# Fitting a nanobody to a Streptomyces DUF6415 protein

The target is a DUF6415 family natural product biosynthesis protein from Streptomyces bambusae, or possibly one domain of it. The site lies mainly near its N-terminus, where helices and loops present a mix of charged and hydrophobic side chains.

Target sequence: MCTQNDPHSAEELIERALVSYELMPSAEVIAGITDGLITQGRGLVPVVEGMRKEDRRIEGAVRDWERLVVGGPADHPLGNWSHCRGLARVVRTMLRATRGELPPYVPTAVSDLPMMSFSRWPTP

Starting nanobody: QVKLEESGGGLVQAGGSLRLSCAASGSTSSLGIMGWFRQAPGKEREFVADIGRSGRTTYYADSVKGRFTIYRDNYKNTVYLQMNSLKPEDTAVYYCNAEDLELERSYWGQGTQVTVSS

The two are predicted to dock like this:
């Protein structure tokens, strides 16, 4: 049971995590967004649990969630920022699933390098 | 495409006030964070303030806290920066920024000059 009134909604946390990569905020802000995204994701996983069997997008998002939470950030200077952004993308997917707002399927693997963006639809 | 148009810059004496405006036009429905950066001659561009889509969450650089207030009107797709108690060190070109949530793309205005005389 969650009784905490969180002043930052999942949408607010997502939008701050998904600013352009080069606009990385301070380490303190990244940690705050990450903690908030973890809290939001923990609340969303049970809500989407029944949807996993029927929607590969939701199954993929929950699996990516588990991988990110268990694995944590990579051990390098930008690891915390990349981890925060990955969490934001999977929380966004789970949030949209609870609202019936998921877009057509897109691979969930994401690169934050400028030359490697995978947010587009795959070509048939 | 989103176009950002700043206005409200100018010359003001130290201790004075200015309000900057930045109107967004075009495909604005997926814009999230909007905010302001500034660049003084010979210095790197620095963050000033930003505000989330809901208008409820704001961040400020330490150098402007308590003096500057950011707010937005989503009906007009416009963000404002109220600048009070201006100091000569606030002199800079102020740039509006908007971040597209779906495309993860930054948009920037052309900048508006703010000059604070002693």
């Amino acid at each position: 049971m969650c009784t905490q009134n969180d002043p930052h909604s999942a949408e607010e946390l997502i939008e701050r995590a998904l600013v352009s990569y080069e606009l990385m905020p301070s380490a303190e802000v990244i940690a705050g967004i990450t903690d908030g995204l973890i809290t939001q994701g923990r609340g969303l996983v049970p809500v989407v649990e029944g949807m996993r069997k029927e929607d590969r997008r939701i199954e993929g998002a929950v699996r990516d969630w588990e991988r990110l939470v268990v694995g944590g950030p990579a051990d390098h200077p930008l690891g915390n920022w990349s981890h925060c952004r990955g969490l934001a993308r999977v929380v966004r997917t789970m949030l949209r699933a609870t609202r019936g707002e998921l877009p057509p399927y897109v691979p969930t693997a994401v690169s934050d390098l400028p030359m490697m963006s995978f947010s587009r639809w795959p070509t048939p | 495409q989103v176009k950002l148009e700043e206005s409200g810059g100018g010359l003001v004496q130290a201790g004075g006030s200015l309000r900057l405006s930045c109107a967004a036009s075009g495909s604005t429905s997926s814009l999230g964070i909007m905010g302001w950066f500034r660049q003084a001659p010979g210095k790197e561009r620095e963050f000033v303030a930003d505000i989330g889509r809901s208008g409820r969450t704001t961040y400020y650089a330490d150098s402007v806290k308590g003096r500057f207030t950011i707010y937005r009107d989503n009906y007009k797709n416009t963000v404002y920066l109220q600048m009070n108690s201006l100091k000569p060190e606030d002199t800079a070109v102020y740039y509006c920024n908007a971040e597209d949530l779906e495309l993860e793309r930054s948009y920037w205005g052309q900048g508006t000059q703010v000059t604070v005389s002693s």

Residues are numbered sequentially along each chain, without an antibody numbering scheme. All structures and changes in binding described here are predictions, and none has been measured.

At the start, the nanobody's CDR1 and CDR2 loops sit against the target's Glu12, Glu15 and Arg16, while CDR3 reaches Val19, Ser20 and a group of arginines later in the target chain. Each mutant is compared with the reference, the best design up to that point.

## CDR2 and the target's Arg16

Thr57Ser, in CDR2, is predicted to bind more tightly. Threonine packs on the target's Glu12 and hydrogen bonds to Arg16. Serine, a methyl group smaller, gives up the packing but keeps the hydrogen bonds, and the nanobody's Trp108 picks up a contact with the target's Leu23. The smaller residue may let the binder settle more comfortably. Ser57 joins the reference.

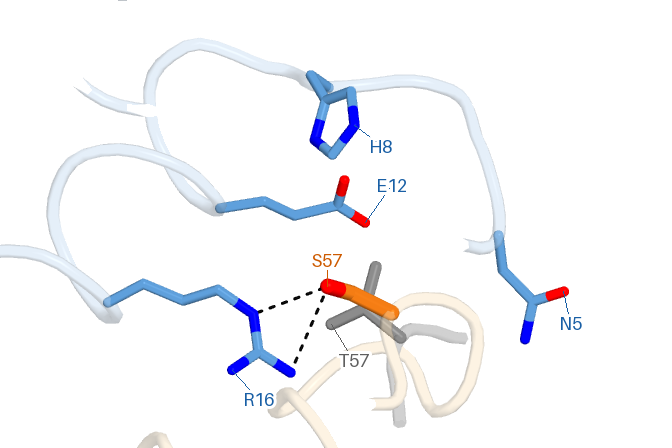
Thr57Ser beside the target's His8, Glu12 and Arg16, with the old side chain in gray, the new one in orange and target residues in blue. Each close-up shows one of several predicted models, with close polar atoms joined by dashes; the text follows the consensus of the predictions, so the two can differ.

With Asp50Ser, also in CDR2, predicted binding is much weaker. Aspartate forms a salt bridge with the target's Arg16, whereas the mutant has no reliably modelled position on the target. A short, neutral serine probably cannot stand in as the arginine's partner, so Asp50 stays.

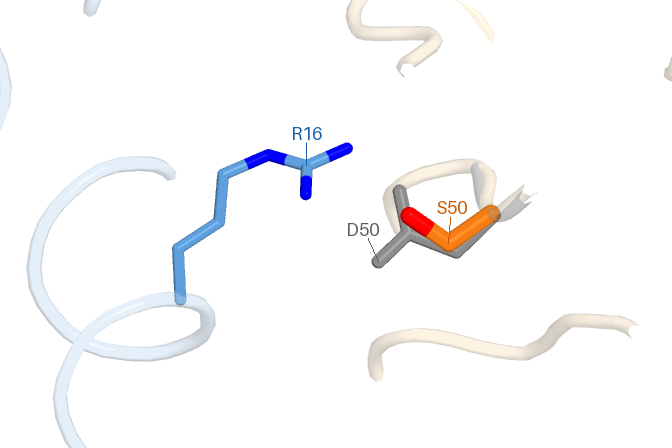
Asp50Ser laid onto the reference pose, with the target's Arg16.

## The acidic residues of CDR3

The calculation strongly disfavors Glu102Leu. Glutamate pairs with the target's Arg96, and with leucine there the model finds no convincing complex. Trading a charged partner for a hydrophobic side chain is a plausible cause.

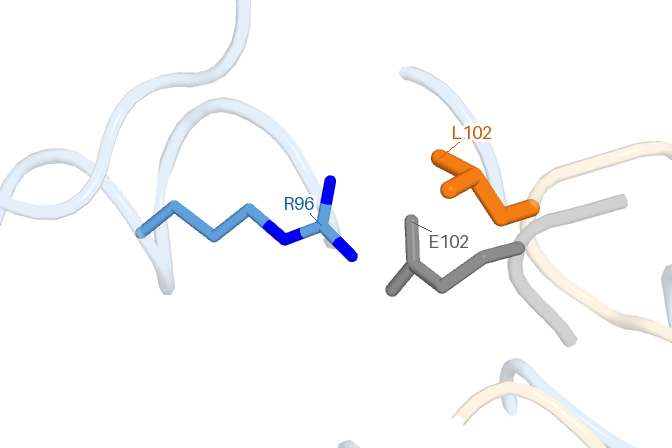
Glu102Leu and the target's Arg96.

Glu104Arg is likewise predicted to bind far more weakly. Glu104 makes a salt bridge with the target's Arg89, and reversing its charge leaves the binding mode uncertain. The likely problem is repulsion from an already arginine-rich surface. Both glutamates are retained.

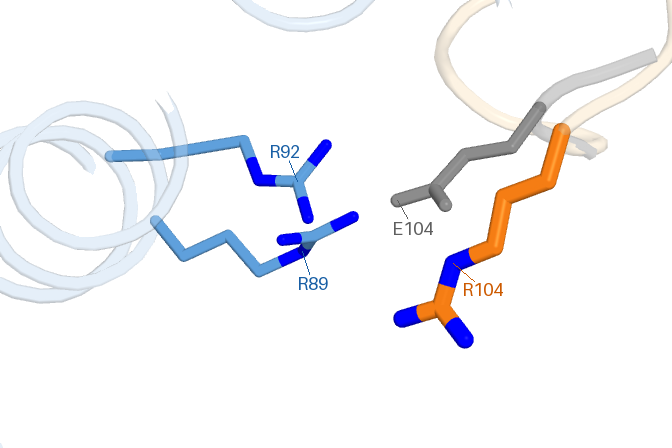
Glu104Arg overlaid on the reference pose, near the target's Arg89 and Arg92.

## Along the target from Glu15 to Leu23

Ile33Gln + Glu99His is heavily disfavored by the calculation. In the reference, Ile33 of CDR1 rests on the target's Glu15, Arg16 and Val19. Glu99 of CDR3 touches Val19 and Leu23 and hydrogen bonds to Ser20. The mutant cannot be placed with confidence. Making Ile33 polar may spoil its packing, but either mutation could be responsible, and neither is kept.

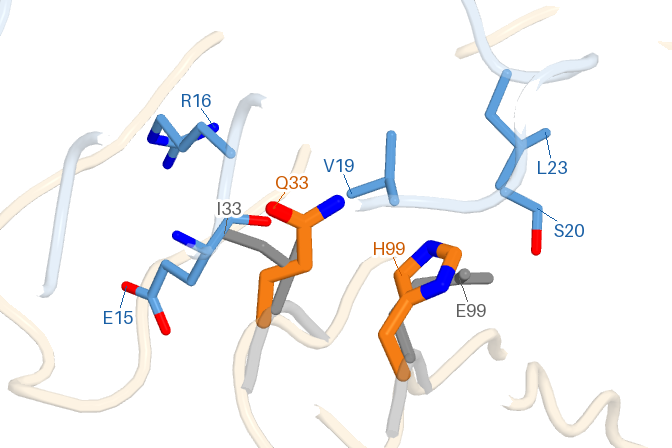
Ile33Gln + Glu99His laid onto the reference pose, with the target's Glu15, Arg16, Val19, Ser20 and Leu23.

For Ile51Trp + Ser57Asn, both in CDR2, predicted binding drops sharply. Ile51 only grazes the target's Arg16, while Ser57 hydrogen bonds to it. No dependable pose emerges with the larger side chains. Tryptophan might distort the loop, or asparagine might disturb the hydrogen bonds, and this pair cannot tell us which.

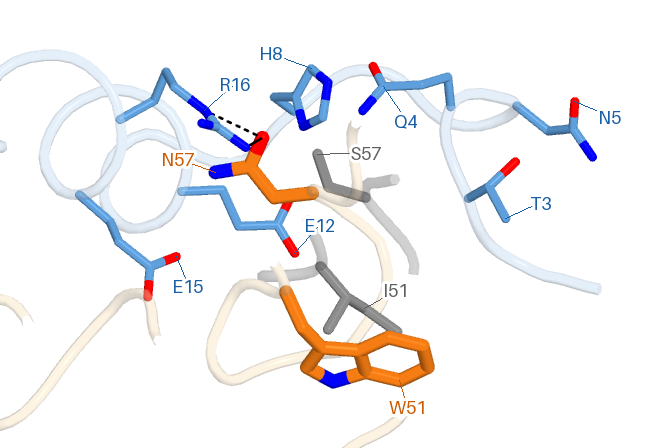
Ile51Trp + Ser57Asn near the target's His8, Glu12, Glu15 and Arg16.

Ser106Val, in CDR3, is favored by the calculation. Serine's hydrogen bond to the target's Ser20 gives way to valine packing on Glu22 and Leu23, and the whole nanobody shifts. Its Phe47 now meets the target's Pro25, Asp50 packs on Arg16, and the backbone of Thr58 hydrogen bonds to His8. In exchange, Ser54 loses its hydrogen bond to the target's Glu12, and Ser57 those to Arg16.

Nonpolar contact around the target's Leu23 and Pro25 appears to be worth more than the polar contacts surrendered. Val106 is carried forward.

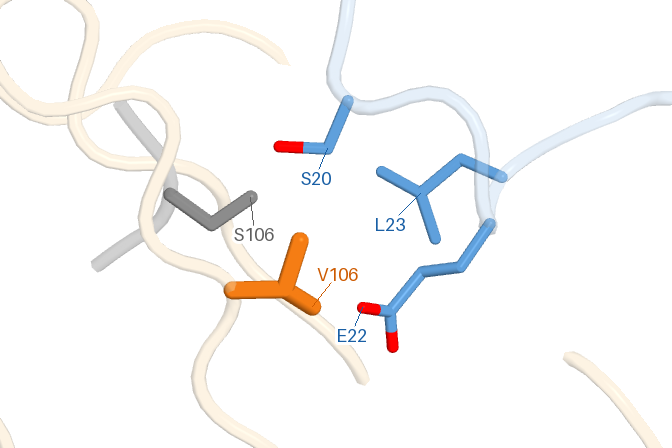
Ser106Val with the target's Ser20, Glu22 and Leu23.

## Positions 59, 99 and 106

Tyr59Pro is predicted to weaken binding greatly. This CDR2 tyrosine lies across the target's His8, Arg16, Val29 and Ile33, and the proline mutant has no well-defined placement. Proline removes the aromatic surface and constrains the backbone, either of which could explain the loss.

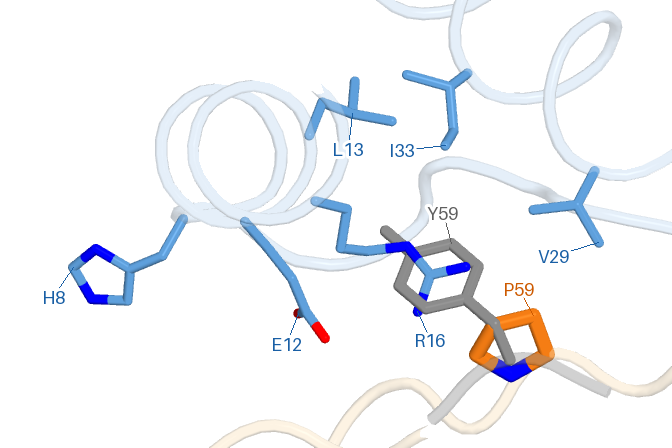
Tyr59Pro among the target's His8, Arg16, Val29 and Ile33.

Predicted binding is also far weaker for Val106Lys. Valine's packing on the target's Glu22 and Leu23 is replaced by an uncertain pose. A lysine might look like a natural partner for Glu22, but its length and charge seem a poor match for the space beside Leu23. Valine stays.

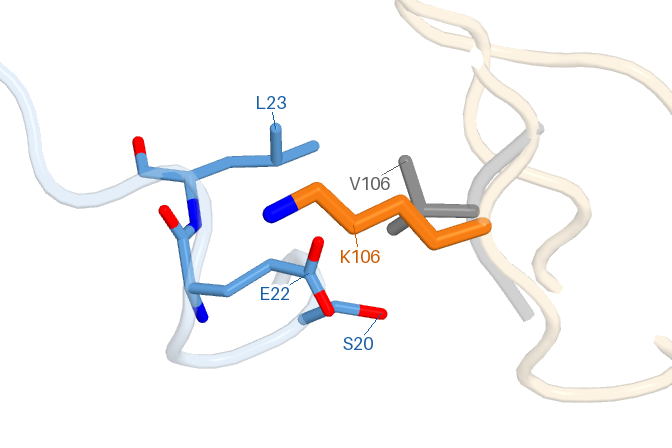
Val106Lys superimposed on the reference pose, with the target's Ser20, Glu22 and Leu23.

Glu99Tyr + Val106Asp is strongly disfavored. These mutations remove the glutamate that hydrogen bonds to the target's Ser20 and the valine that packs on Glu22 and Leu23, and no credible complex results. Aspartate would bring a negative charge close to both Glu22 and a hydrophobic leucine, which makes it a suspect, though its effect is not isolated.

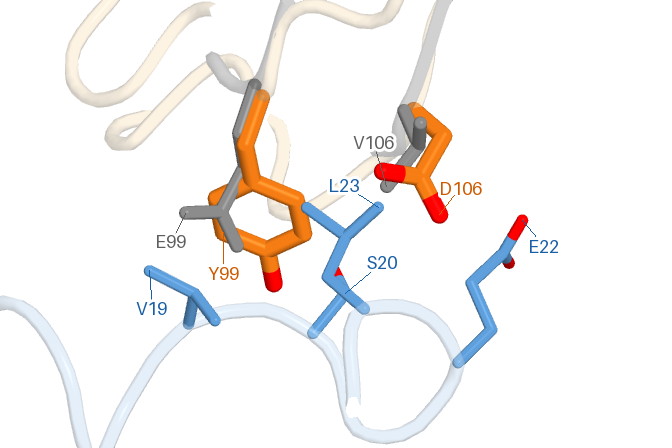
Glu99Tyr + Val106Asp laid onto the reference pose, with the target's Val19, Ser20, Glu22 and Leu23.

Tyr59Trp + Glu99Tyr is predicted to bind more tightly. Tryptophan covers the same target residues as the old tyrosine, His8, Arg16, Val29 and Ile33, with a broader ring system. Tyr99 loses glutamate's hydrogen bonds to the target's Ser20 but still packs on Val19 and Ser20, and the nanobody's Val106 now reaches Ser20 too.

More aromatic surface may account for the gain, though the credit cannot be divided between the mutations. Since Tyr99 is accommodated here, Asp106 looks the likelier problem in the previous mutant. Trp59 and Tyr99 both enter the reference.

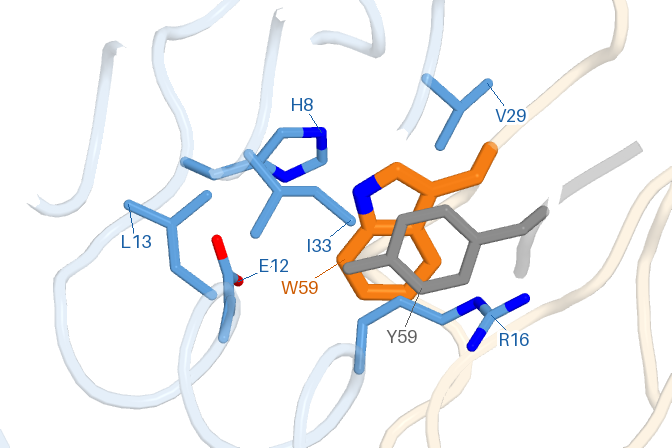
The Tyr59Trp mutation with the target's His8, Arg16, Val29 and Ile33.

## CDR2 beside the target's His8 and Glu15

Arg53Ser leaves predicted binding about the same. Arginine holds the target's Glu15 through a backbone hydrogen bond. Serine preserves that bond and adds its own, while the nanobody's Ser57 gains one to the target's Glu12. Extra hydrogen bonds may bring little where water can supply similar ones. The reference keeps Arg53.

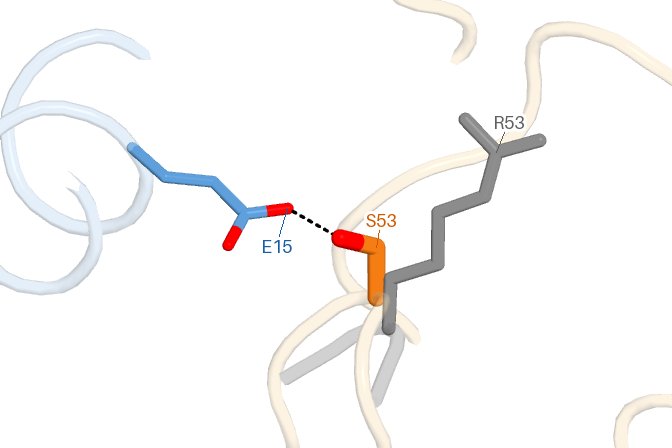
Arg53Ser and the target's Glu15.

The calculation is similarly indifferent to Thr58Asn. Threonine's backbone hydrogen bond to the target's His8 fades to a marginal contact with asparagine, suggesting that this bond contributes little. Thr58 remains.

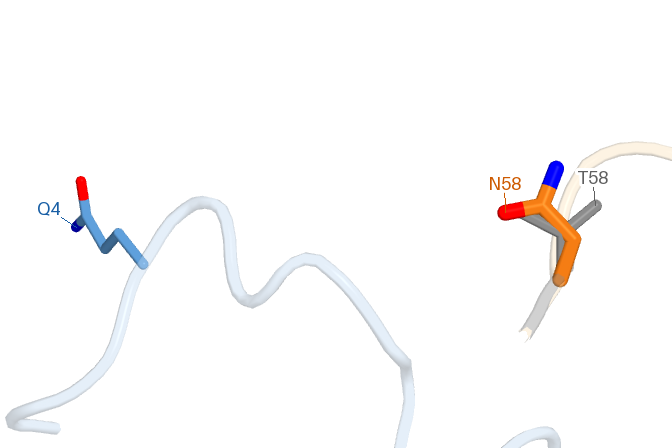
Thr58Asn and the target's Gln4.

With Trp59Leu, predicted binding becomes much weaker. Leucine still touches the target's Arg16 and Val29 but no longer reaches His8 or Ile33. The nanobody shifts, recovering the earlier hydrogen bonds from Ser54 to the target's Glu12 and from Ser57 to Arg16. Meanwhile its Phe47, Asp50 and Asp62 lose their packing on the target's Pro25, Arg16 and Glu28, respectively.

Hydrophobicity alone seems insufficient here, and a broad aromatic ring is probably needed to span the patch. Trp59 is kept.

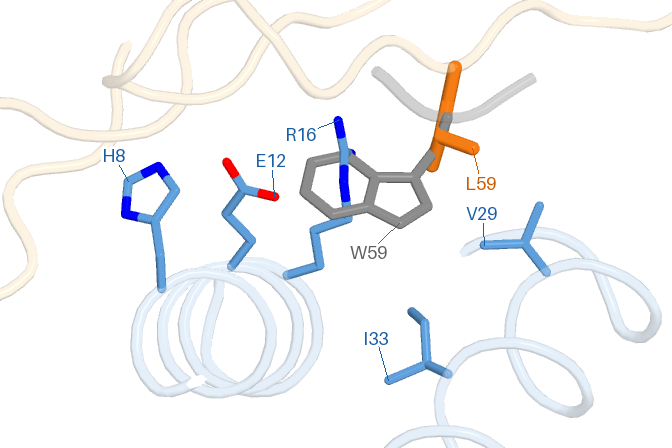
Trp59Leu with the target's His8, Arg16, Val29 and Ile33.

## Position 101 in CDR3

Leu101Ser is favored by the calculation. Although Leu101 packs on the target's Glu15 in the starting design, it has no steady target contact in the current reference, and neither does serine. The contacts therefore do not explain the gain. A small polar residue may simply suit the loop better. Ser101 is carried forward.

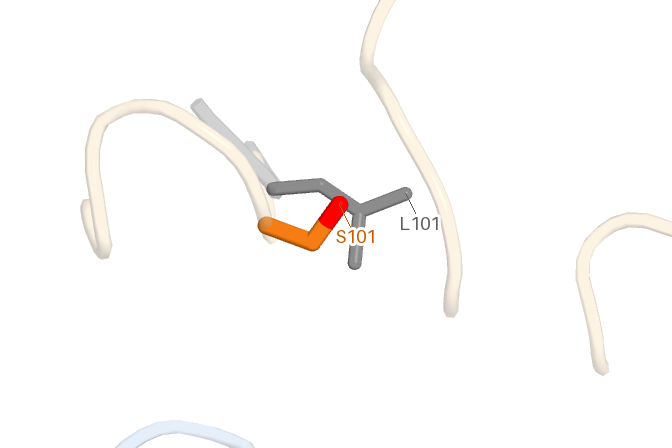
Leu101Ser, with no target residue close enough to be drawn.

## What the target wants

The best design combines Thr57Ser + Tyr59Trp + Glu99Tyr + Leu101Ser + Ser106Val. It has a confidently modelled interface and is predicted to bind far more tightly than the starting nanobody.

Final nanobody: QVKLEESGGGLVQAGGSLRLSCAASGSTSSLGIMGWFRQAPGKEREFVADIGRSGRSTWYADSVKGRFTIYRDNYKNTVYLQMNSLKPEDTAVYYCNAYDSELERVYWGQGTQVTVSS

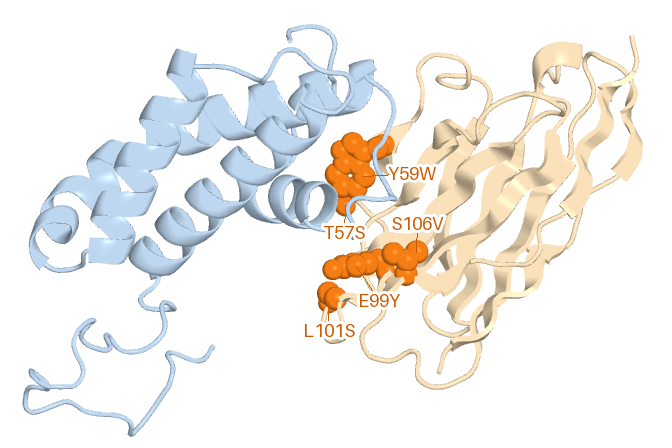
The final complex, with the target in pale blue, the nanobody in pale orange and side chains that differ from the start as orange spheres.

The predictions favor a binder that covers two neighboring patches. One centers on the target's Arg16, with an aspartate at binder position 50 to pair with it and a large aromatic residue at 59 that extends to His8, Val29 and Ile33. The binder's Ile33 packs alongside, though it is never mutated alone.

The other runs from the target's Val19 to Pro25. Here the calculation favors compact, nonpolar valine at binder position 106, and accepts tyrosine at 99 together with Trp59. The binder's Phe37, Asn97 and Trp108 also gather around the target's Leu23, while Phe47 rests on Pro25.

Elsewhere on the binder, serine is favored at 57 and 101, and positions 53 and 58 tolerate the polar replacements tried. Glutamates at 102 and 104 are the safer choice, since replacing either is strongly disfavored early on, although their salt bridges are not among the final contacts.

The predictions argue against removing the charge at 50, placing proline or leucine at 59, and putting a charged side chain at 106. They also caution against choosing by hydrogen bonds alone, since on this surface a design can give some up for broader packing and still be predicted to bind more tightly.